Interviewer: The target is a secreted protein from Stenotrophomonas, with this sequence: MKMSALPIGLTCALLMAPPVQAFPYVDLIDYPHQEANWDRFFALEGRLQHGFDAICGDTFCEGEYSDIRALRLRCSVDAVRGTVHECLWAFAASDLAVTPADGTVVARQPTWLCRLPLVAGTPVEAFHAALAARNPLHDPLPGTSQSAYDGLTECIY

The starting minibinder is: QKDDINFENQTPEDLFTPKEKKKIAVHMYRVARKAYDDFVENGTGSEKTLDALEELMDNLEPLIEWLAKQ

Predicted structure:
Amino acid sequence: MKMSALPIGLTCALLMAPPVQAFPYVDLIDYPHQEANWDRFFALEGRLQHGFDAICGDTFCEGEYSDIRALRLRCSVDAVRGTVHECLWAFAASDLAVTPADGTVVARQPTWLCRLPLVAGTPVEAFHAALAARNPLHDPLPGTSQSAYDGLTECIY
Amino acid sequence: QKDDINFENQTPEDLFTPKEKKKIAVHMYRVARKAYDDFVENGTGSEKTLDALEELMDNLEPLIEWLAKQ
Repeated sequence: MKMSALPIGLTCALLMAPPVQAFPYVDLIDYPHQEANWDRFFALEGRLQHGFDAICGDTFCEGEYSDIRALRLRCSVDAVRGTVHECLWAFAASDLAVTPADGTVVARQPTWLCRLPLVAGTPVEAFHAALAARNPLHDPLPGTSQSAYDGLTECIY
Repeated sequence: QKDDINFENQTPEDLFTPKEKKKIAVHMYRVARKAYDDFVENGTGSEKTLDALEELMDNLEPLIEWLAKQ
């Protein structure tokens, strides 16, 4: 006589999506091919830094700090989807205040951490393509009219 | 030491490597040096002010050297 012991309950998992697992985020500089990407990342960072430096004297550097410097861009990438998760752009300035009465010198080094106004799911290759111009600071990011410049006005001001 | 490329709790200082920290220190050194030289040239720096700027530069030099080796 037949003996059946087959469990049939394996299909219920498809009806309940598992919680979104946090995939390991990787640095954009290493995506997708590690060292093969370094040159284009440094070129991207350099173009953005150049664009900032070209306008700072007439914009962000007319305020409290006259010498704001763009120091580092870091982007996290969802390596499974090939999409930029977020980009942070770090700045610093140096300021000296001299107290004339007693000669006290106060050194200040303010920093800023500015987000690029990316839409969710921005493909890595579209991100690089959108910022490929010699000065990409004002160029629209993929899928939006917002630029890196627009992110800076929300952050530094 | 694990790099965290999920930015939920990042500060600017968390993004800075020794390379960026060195750039910040060098920038302060240059600002202090220019201030010192301008005060000397114009004859407007008090002895206390010039000494404070020199002390700042002297403190930054070993920090810059240490950061360059990291």

Designer: All structures and outcomes here are computed predictions rather than measurements, and real binding may differ.

Interviewer: Is the binder mutation p.Leu53Phe predicted to harm or help the complex?

Designer: To harm it, so the starting design remains the incumbent, our best so far. Leu53, in helix 2, rests against the target's Val105. With phenylalanine, the binder cannot be placed reliably. A rigid ring may fit there less well than leucine's branched chain.

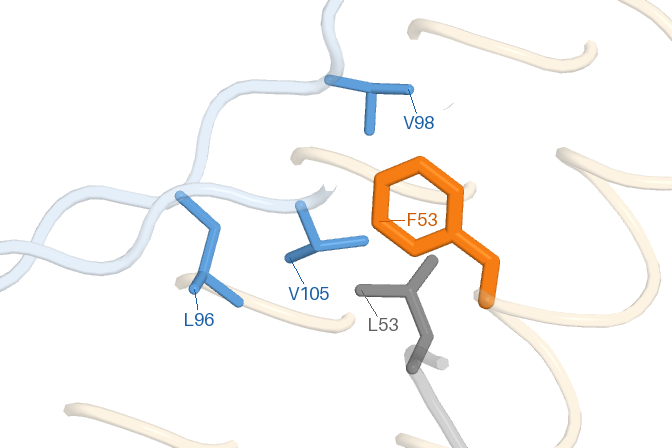
The p.Leu53Phe site, with the old side chain gray, the new one orange, and target residues Leu96, Val98 and Val105 blue. Each close-up shows one of several predicted models, with close polar atoms joined by dashes; some don't hold up in repeat predictions, and the text doesn't count them.

Interviewer: Should p.Leu56Tyr improve binding, or is it a liability?

Designer: It's a predicted liability, and leucine stays. Leu56, also in helix 2, only grazes the target's Leu96 and Ala107. The tyrosine variant has no dependable pose, perhaps because a larger ring with a polar tip suits those nonpolar neighbours poorly.

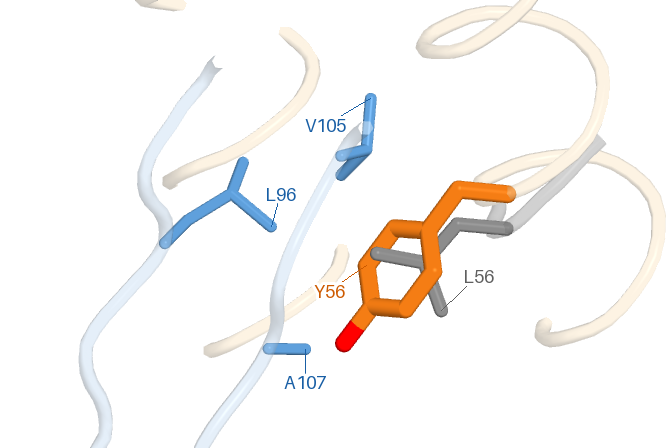
Mutation p.Leu56Tyr beside target residues Leu96, Val105 and Ala107.

Interviewer: Is the p.Asp3Trp variant expected to bind more strongly than the incumbent?

Designer: No, more weakly, so it is dropped. Asp3 lies in the binder's N-terminal loop without any consistent target contact, yet tryptophan leaves the binder's placement uncertain. The contacts don't explain this result.

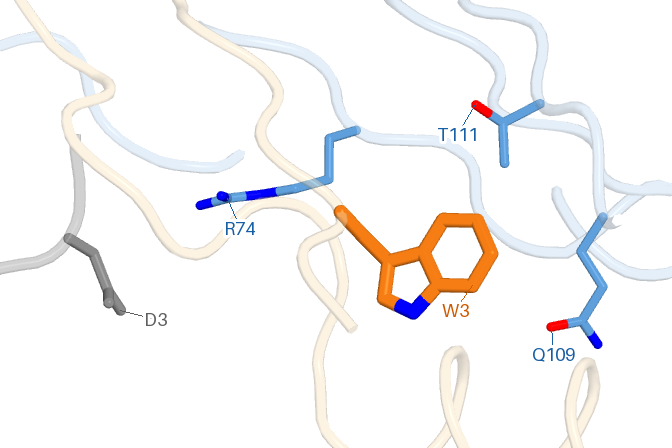
The p.Asp3Trp variant laid onto the earlier pose, with target residues Arg74, Gln109 and Thr111.

Interviewer: Is predicted binding gained or reduced with p.Phe7His?

Designer: Greatly reduced, and phenylalanine stays. In the binder's loop, Phe7 lies against the target's Arg74, Cys75, Ser76, Glu86 and Leu88, and its backbone hydrogen-bonds to Glu86. No convincing complex emerges with histidine, which is smaller and more polar and probably covers these strands less well.

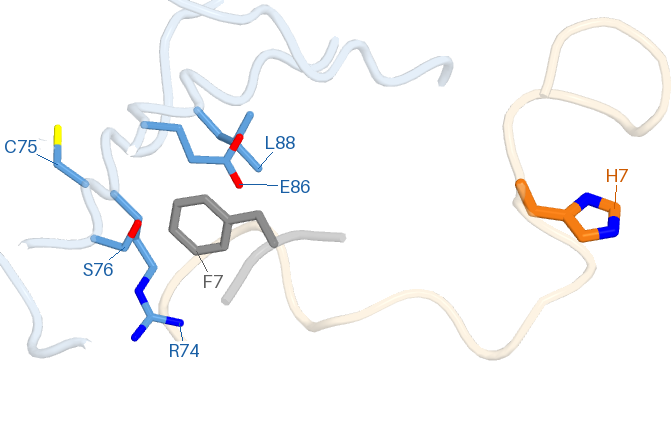
The p.Phe7His variant overlaid on the earlier pose, with target residues Arg74, Cys75, Ser76, Glu86 and Leu88.

Interviewer: Is p.Pro12Leu harmful or helpful to the modelled complex?

Designer: Harmful, so the incumbent stands. The binder's Pro12 touches the target's Thr111 and Leu113, whereas the leucine variant has no trustworthy pose. Proline restricts the backbone, so it may hold this loop in a shape that leucine cannot maintain.

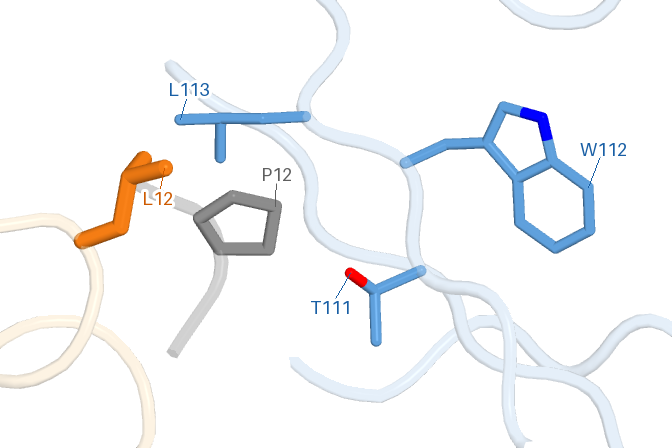
The p.Pro12Leu variant laid onto the earlier pose, with target residues Thr111, Trp112 and Leu113.

Interviewer: Does p.Ala52Tyr improve predicted binding, or is it a liability?

Designer: It's a liability and is not kept. Ala52, in helix 2, sits against the target's Val105. With tyrosine the arrangement of the complex becomes uncertain, possibly because a broad ring is hard to accommodate beside that strand.

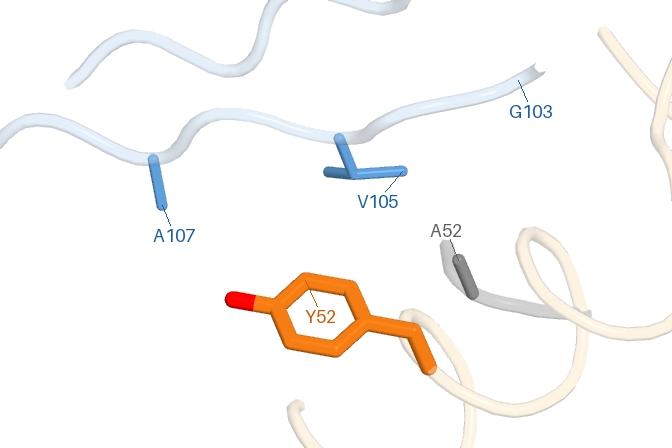
Mutation p.Ala52Tyr near target residues Gly103, Val105 and Ala107.

Interviewer: Is the p.His27Tyr variant predicted to be a stronger binder than the incumbent?

Designer: No, weaker, so it is set aside. His27, in helix 1, hydrogen-bonds to the target's Asp67 and Ser94 and also touches Arg69 and Ala93. Tyrosine gives no reliable pose. Its longer, rigid side chain may not fit among those residues.

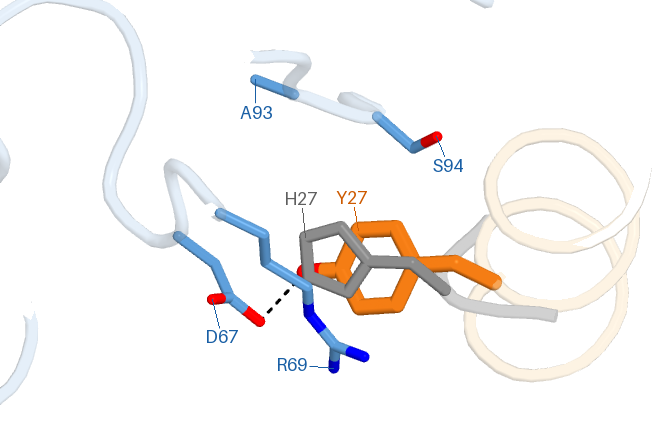
Mutation p.His27Tyr among target residues Asp67, Arg69, Ala93 and Ser94.

Interviewer: Is computed binding gained or reduced with p.Ala52Glu?

Designer: Gained, by a large margin, and this variant becomes the incumbent. Glu52 keeps alanine's contact with the target's Val105, reaches Thr104 and hydrogen-bonds to the Val105 backbone. The binder's Lys48 now meets that threonine too. A carboxylate on a flexible arm can accept a bond from a strand's exposed backbone NH, which plausibly anchors helix 2.

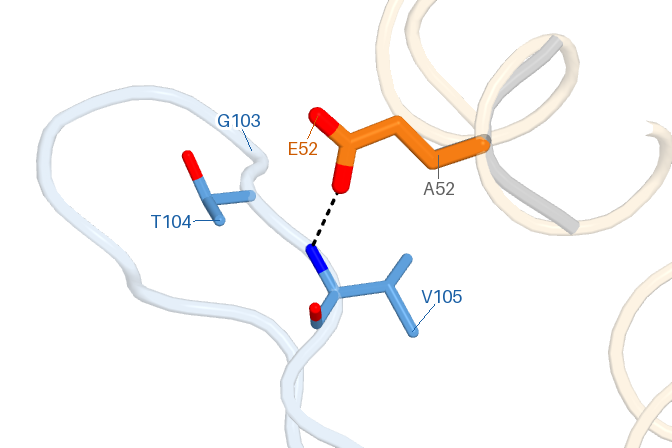
Mutation p.Ala52Glu beside target residues Gly103, Thr104 and Val105.

Interviewer: Is p.Asp3Ile expected to harm or help that complex?

Designer: To harm it severely, so aspartate stays. Either residue only brushes the target around Tyr25 and Val26. Elsewhere, the binder's Glu20 gains a salt bridge to target Arg72, but the binder's Leu15 loses its backbone hydrogen bond to that arginine, and binder residues Glu20 and Lys23 leave target Leu71. Those losses may matter, though the local contacts offer no explanation.

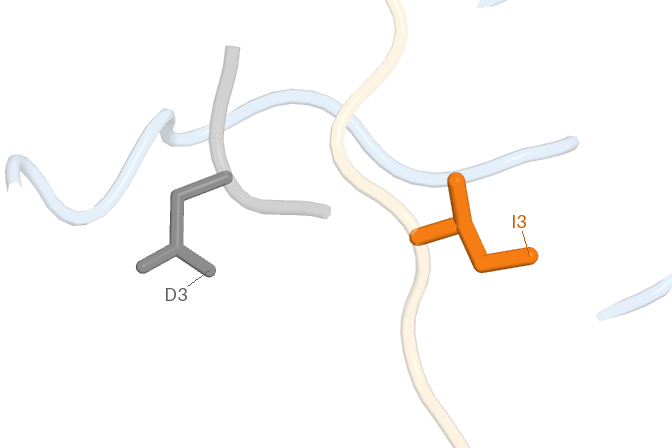
Mutation p.Asp3Ile, with the old binder laid onto the new pose and no target residue close enough to draw.

Interviewer: Should p.Met28Tyr improve binding, or is it a liability?

Designer: It's a major predicted liability, and methionine stays. Met28, in helix 1, nestles against the target's Ser94, Leu96, Ala107 and Gln109, with its backbone hydrogen-bonded to Ser94. The tyrosine variant cannot be positioned with confidence, suggesting that this spot suits a slender, flexible chain better than a ring.

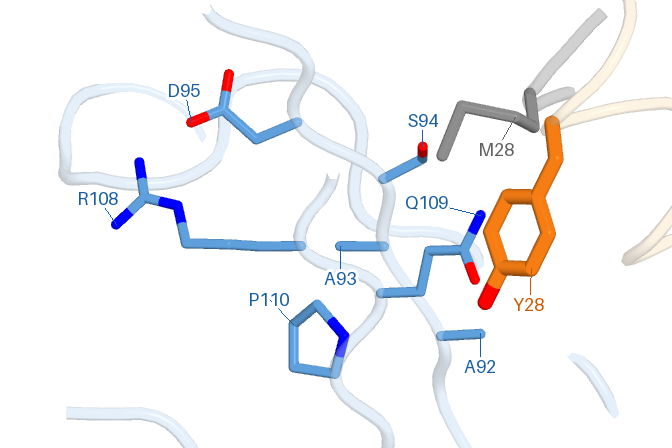
Mutation p.Met28Tyr with target residues including Ala92, Ser94, Arg108 and Gln109.

Interviewer: Is the p.Ile5Pro variant modelled as a stronger binder than the incumbent?

Designer: No, far weaker, and it is dropped. The binder's Ile5 contacts the target's Tyr25, Val26, Asp27 and Ser76, and its backbone hydrogen-bonds to Ser76 and the Tyr25 backbone. Proline makes no lasting contact, the pose shifts, and binder residues Phe7 and Met28 lose backbone hydrogen bonds. Proline's constrained ring and missing NH probably disrupt the loop's pairing with the target strand.

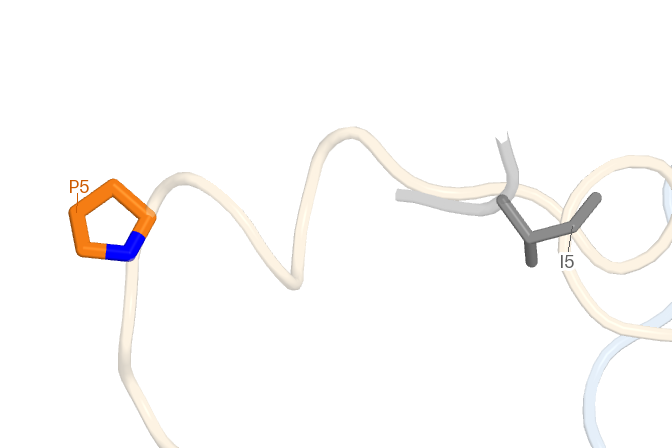
Mutation p.Ile5Pro, with the old binder overlaid on the new pose and no target residue near enough to show.

Interviewer: Is predicted binding gained or reduced with p.His27Met?

Designer: Gained, and the mutation is carried forward. Met27 gives up histidine's hydrogen bonds to the target's Asp67 and Ser94, but lies along Asp67, Ile68, Arg69 and Ala93. The binder's Val31 and Lys34 also reach target Tyr65, although its Glu52 leaves target Thr104. A flexible nonpolar chain may let helix 1 settle well enough to outweigh the lost bonds.

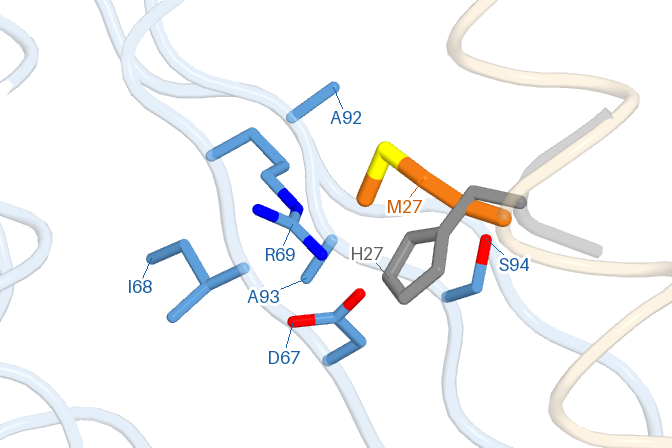
Mutation p.His27Met among target residues Asp67, Ile68, Arg69, Ala92, Ala93 and Ser94.

Interviewer: Is p.Asp4Leu harmful or helpful to the computed complex?

Designer: Neither; it's roughly neutral, so the incumbent stands. In the binder's loop, Asp4 touches the target's Pro24 and hydrogen-bonds to the Tyr25 backbone. Leucine keeps only the proline contact, where its nonpolar surface may make up for the missing bond.

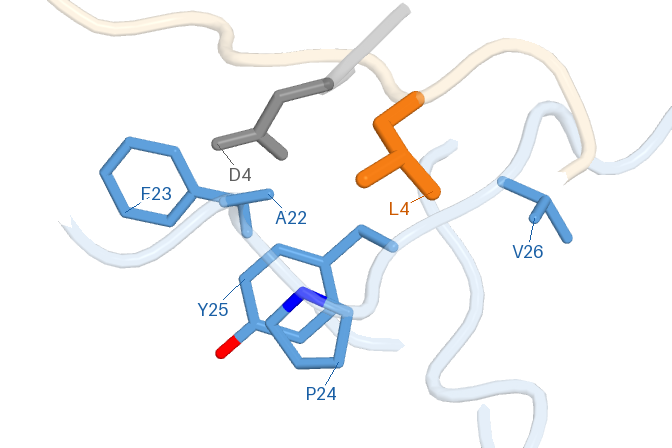
Mutation p.Asp4Leu beside target residues Ala22 through Val26.

Interviewer: Does p.Gln10Leu improve predicted binding, or is it a liability?

Designer: It improves it, so this step gives a new incumbent. Gln10 touches the target's Leu113, whereas Leu10 lies against Arg74, Glu86 and Leu88, with its backbone hydrogen-bonded to Glu86. The binder's Phe7 also takes over from Ile5 on the target's Tyr25, Val26 and Asp27. Leucine seems to reseat the loop by covering nonpolar surface, including the carbon stems of charged side chains.

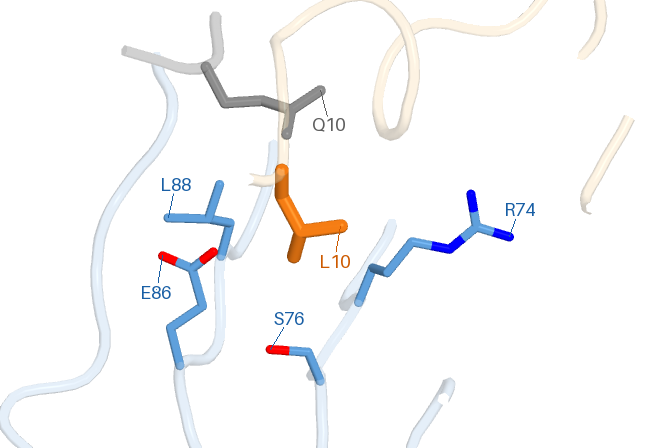
Mutation p.Gln10Leu, with the old binder laid onto the new pose, near target residues Arg74, Ser76, Glu86 and Leu88.

Interviewer: Is the p.Ala35Met variant expected to bind more strongly than the incumbent?

Designer: No, about equally, and alanine stays. Ala35, in helix 1, touches the target's Tyr65. Methionine also reaches the target's Leu96 and Val98, and the binder's Leu56 gains contact with that leucine. The added packing brings no clear predicted benefit, for reasons the contacts don't reveal.

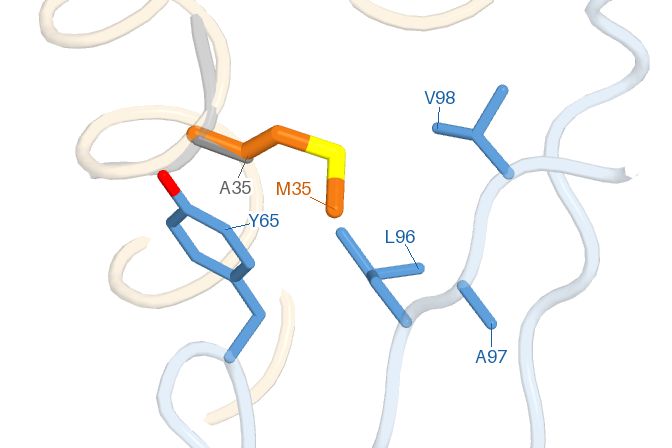
Mutation p.Ala35Met with target residues Tyr65, Leu96, Ala97 and Val98.

Interviewer: Is modelled binding gained or reduced with p.Ala32Phe?

Designer: Sharply reduced, so it is not kept. Ala32, in helix 1, hardly reaches the target's Leu96, while phenylalanine presses on Leu96 and Ala107. However, the binder's Met27 loses target Asp67 and Ile68, and its Met28 loses the backbone hydrogen bond to target Ser94. The ring may wedge the helix away from the sheet.

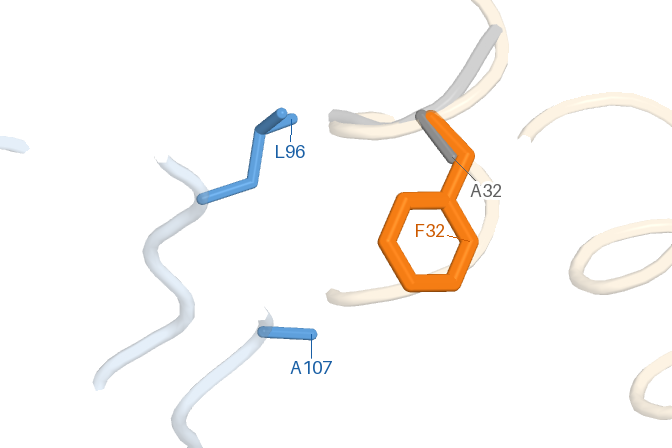
Mutation p.Ala32Phe beside target residues Leu96 and Ala107.

Interviewer: Is p.Asn9His predicted to harm or help the complex?

Designer: Neither; it's about neutral, and asparagine stays. Both residues merely skim the target's Glu86, so this loop side chain probably contributes little to the interface.

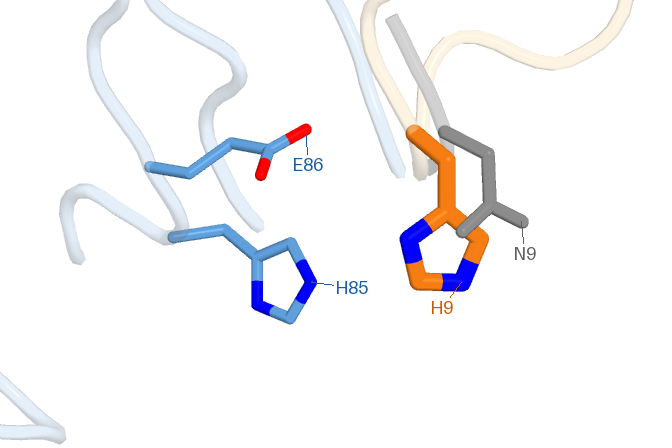
Mutation p.Asn9His near target residues His85 and Glu86.

Interviewer: Should p.Ile24Met improve binding, or is it a liability?

Designer: Neither; the prediction is essentially neutral, so isoleucine stays. Both residues, in helix 1, contact the target's Leu71 and Ala92 and hydrogen-bond through their backbone to Gln109. Methionine adds packing against the target's Gln109 and Thr111, while the binder's Met28 loses that glutamine, so gains and losses may cancel.

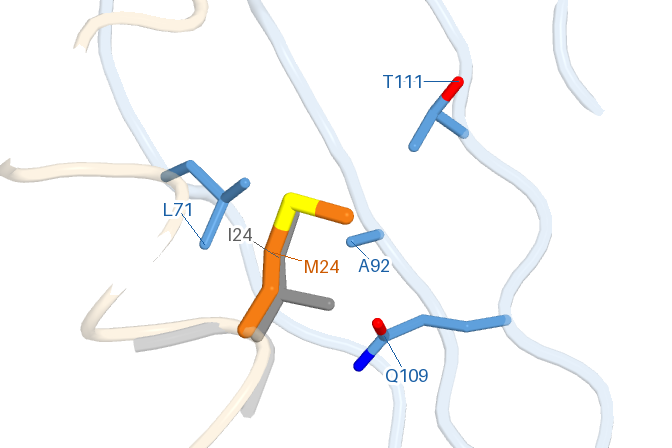
Mutation p.Ile24Met among target residues Leu71, Ala92, Gln109 and Thr111.

Interviewer: Which design ranks best overall?

Designer: The one carrying p.Gln10Leu + p.His27Met + p.Ala52Glu, which has a confidently modelled interface and is predicted to bind far better than the start. Its sequence is: QKDDINFENLTPEDLFTPKEKKKIAVMMYRVARKAYDDFVENGTGSEKTLDELEELMDNLEPLIEWLAKQ

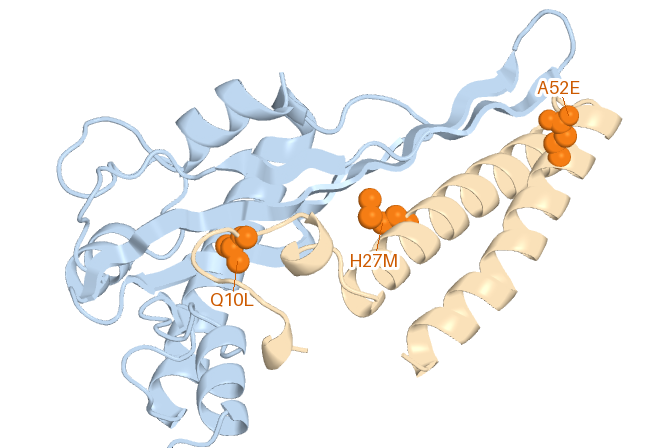
The whole final complex, with the target pale blue, the binder pale orange and side chains that differ from the start as orange spheres.

Interviewer: What does this target want from a binder?

Designer: The predictions favor nonpolar side chains spread across its strands, secured by hydrogen bonds involving backbone. In the binder's loop, that means aromatic Phe7 near target Tyr25 and Ser76, Leu10 and Leu15 over target Leu88, and Pro12 and Phe16 against target Leu113.

In helix 1, they favor isoleucine or methionine at 24 and flexible methionines at 27 and 28, with Val31, Ala35 and Phe39 meeting target Tyr65. In helix 2, they favor leucine at 53 and especially glutamate at 52, which bonds to the backbone of target Val105.

They disfavor the large aromatic rings tried at binder positions 27, 28, 32, 52, 53 and 56, along with proline at 5, histidine at 7, leucine at 12, and tryptophan or isoleucine in place of Asp3. Extra contact alone is not enough: a new side chain has to be judged together with what its neighbours gain or lose.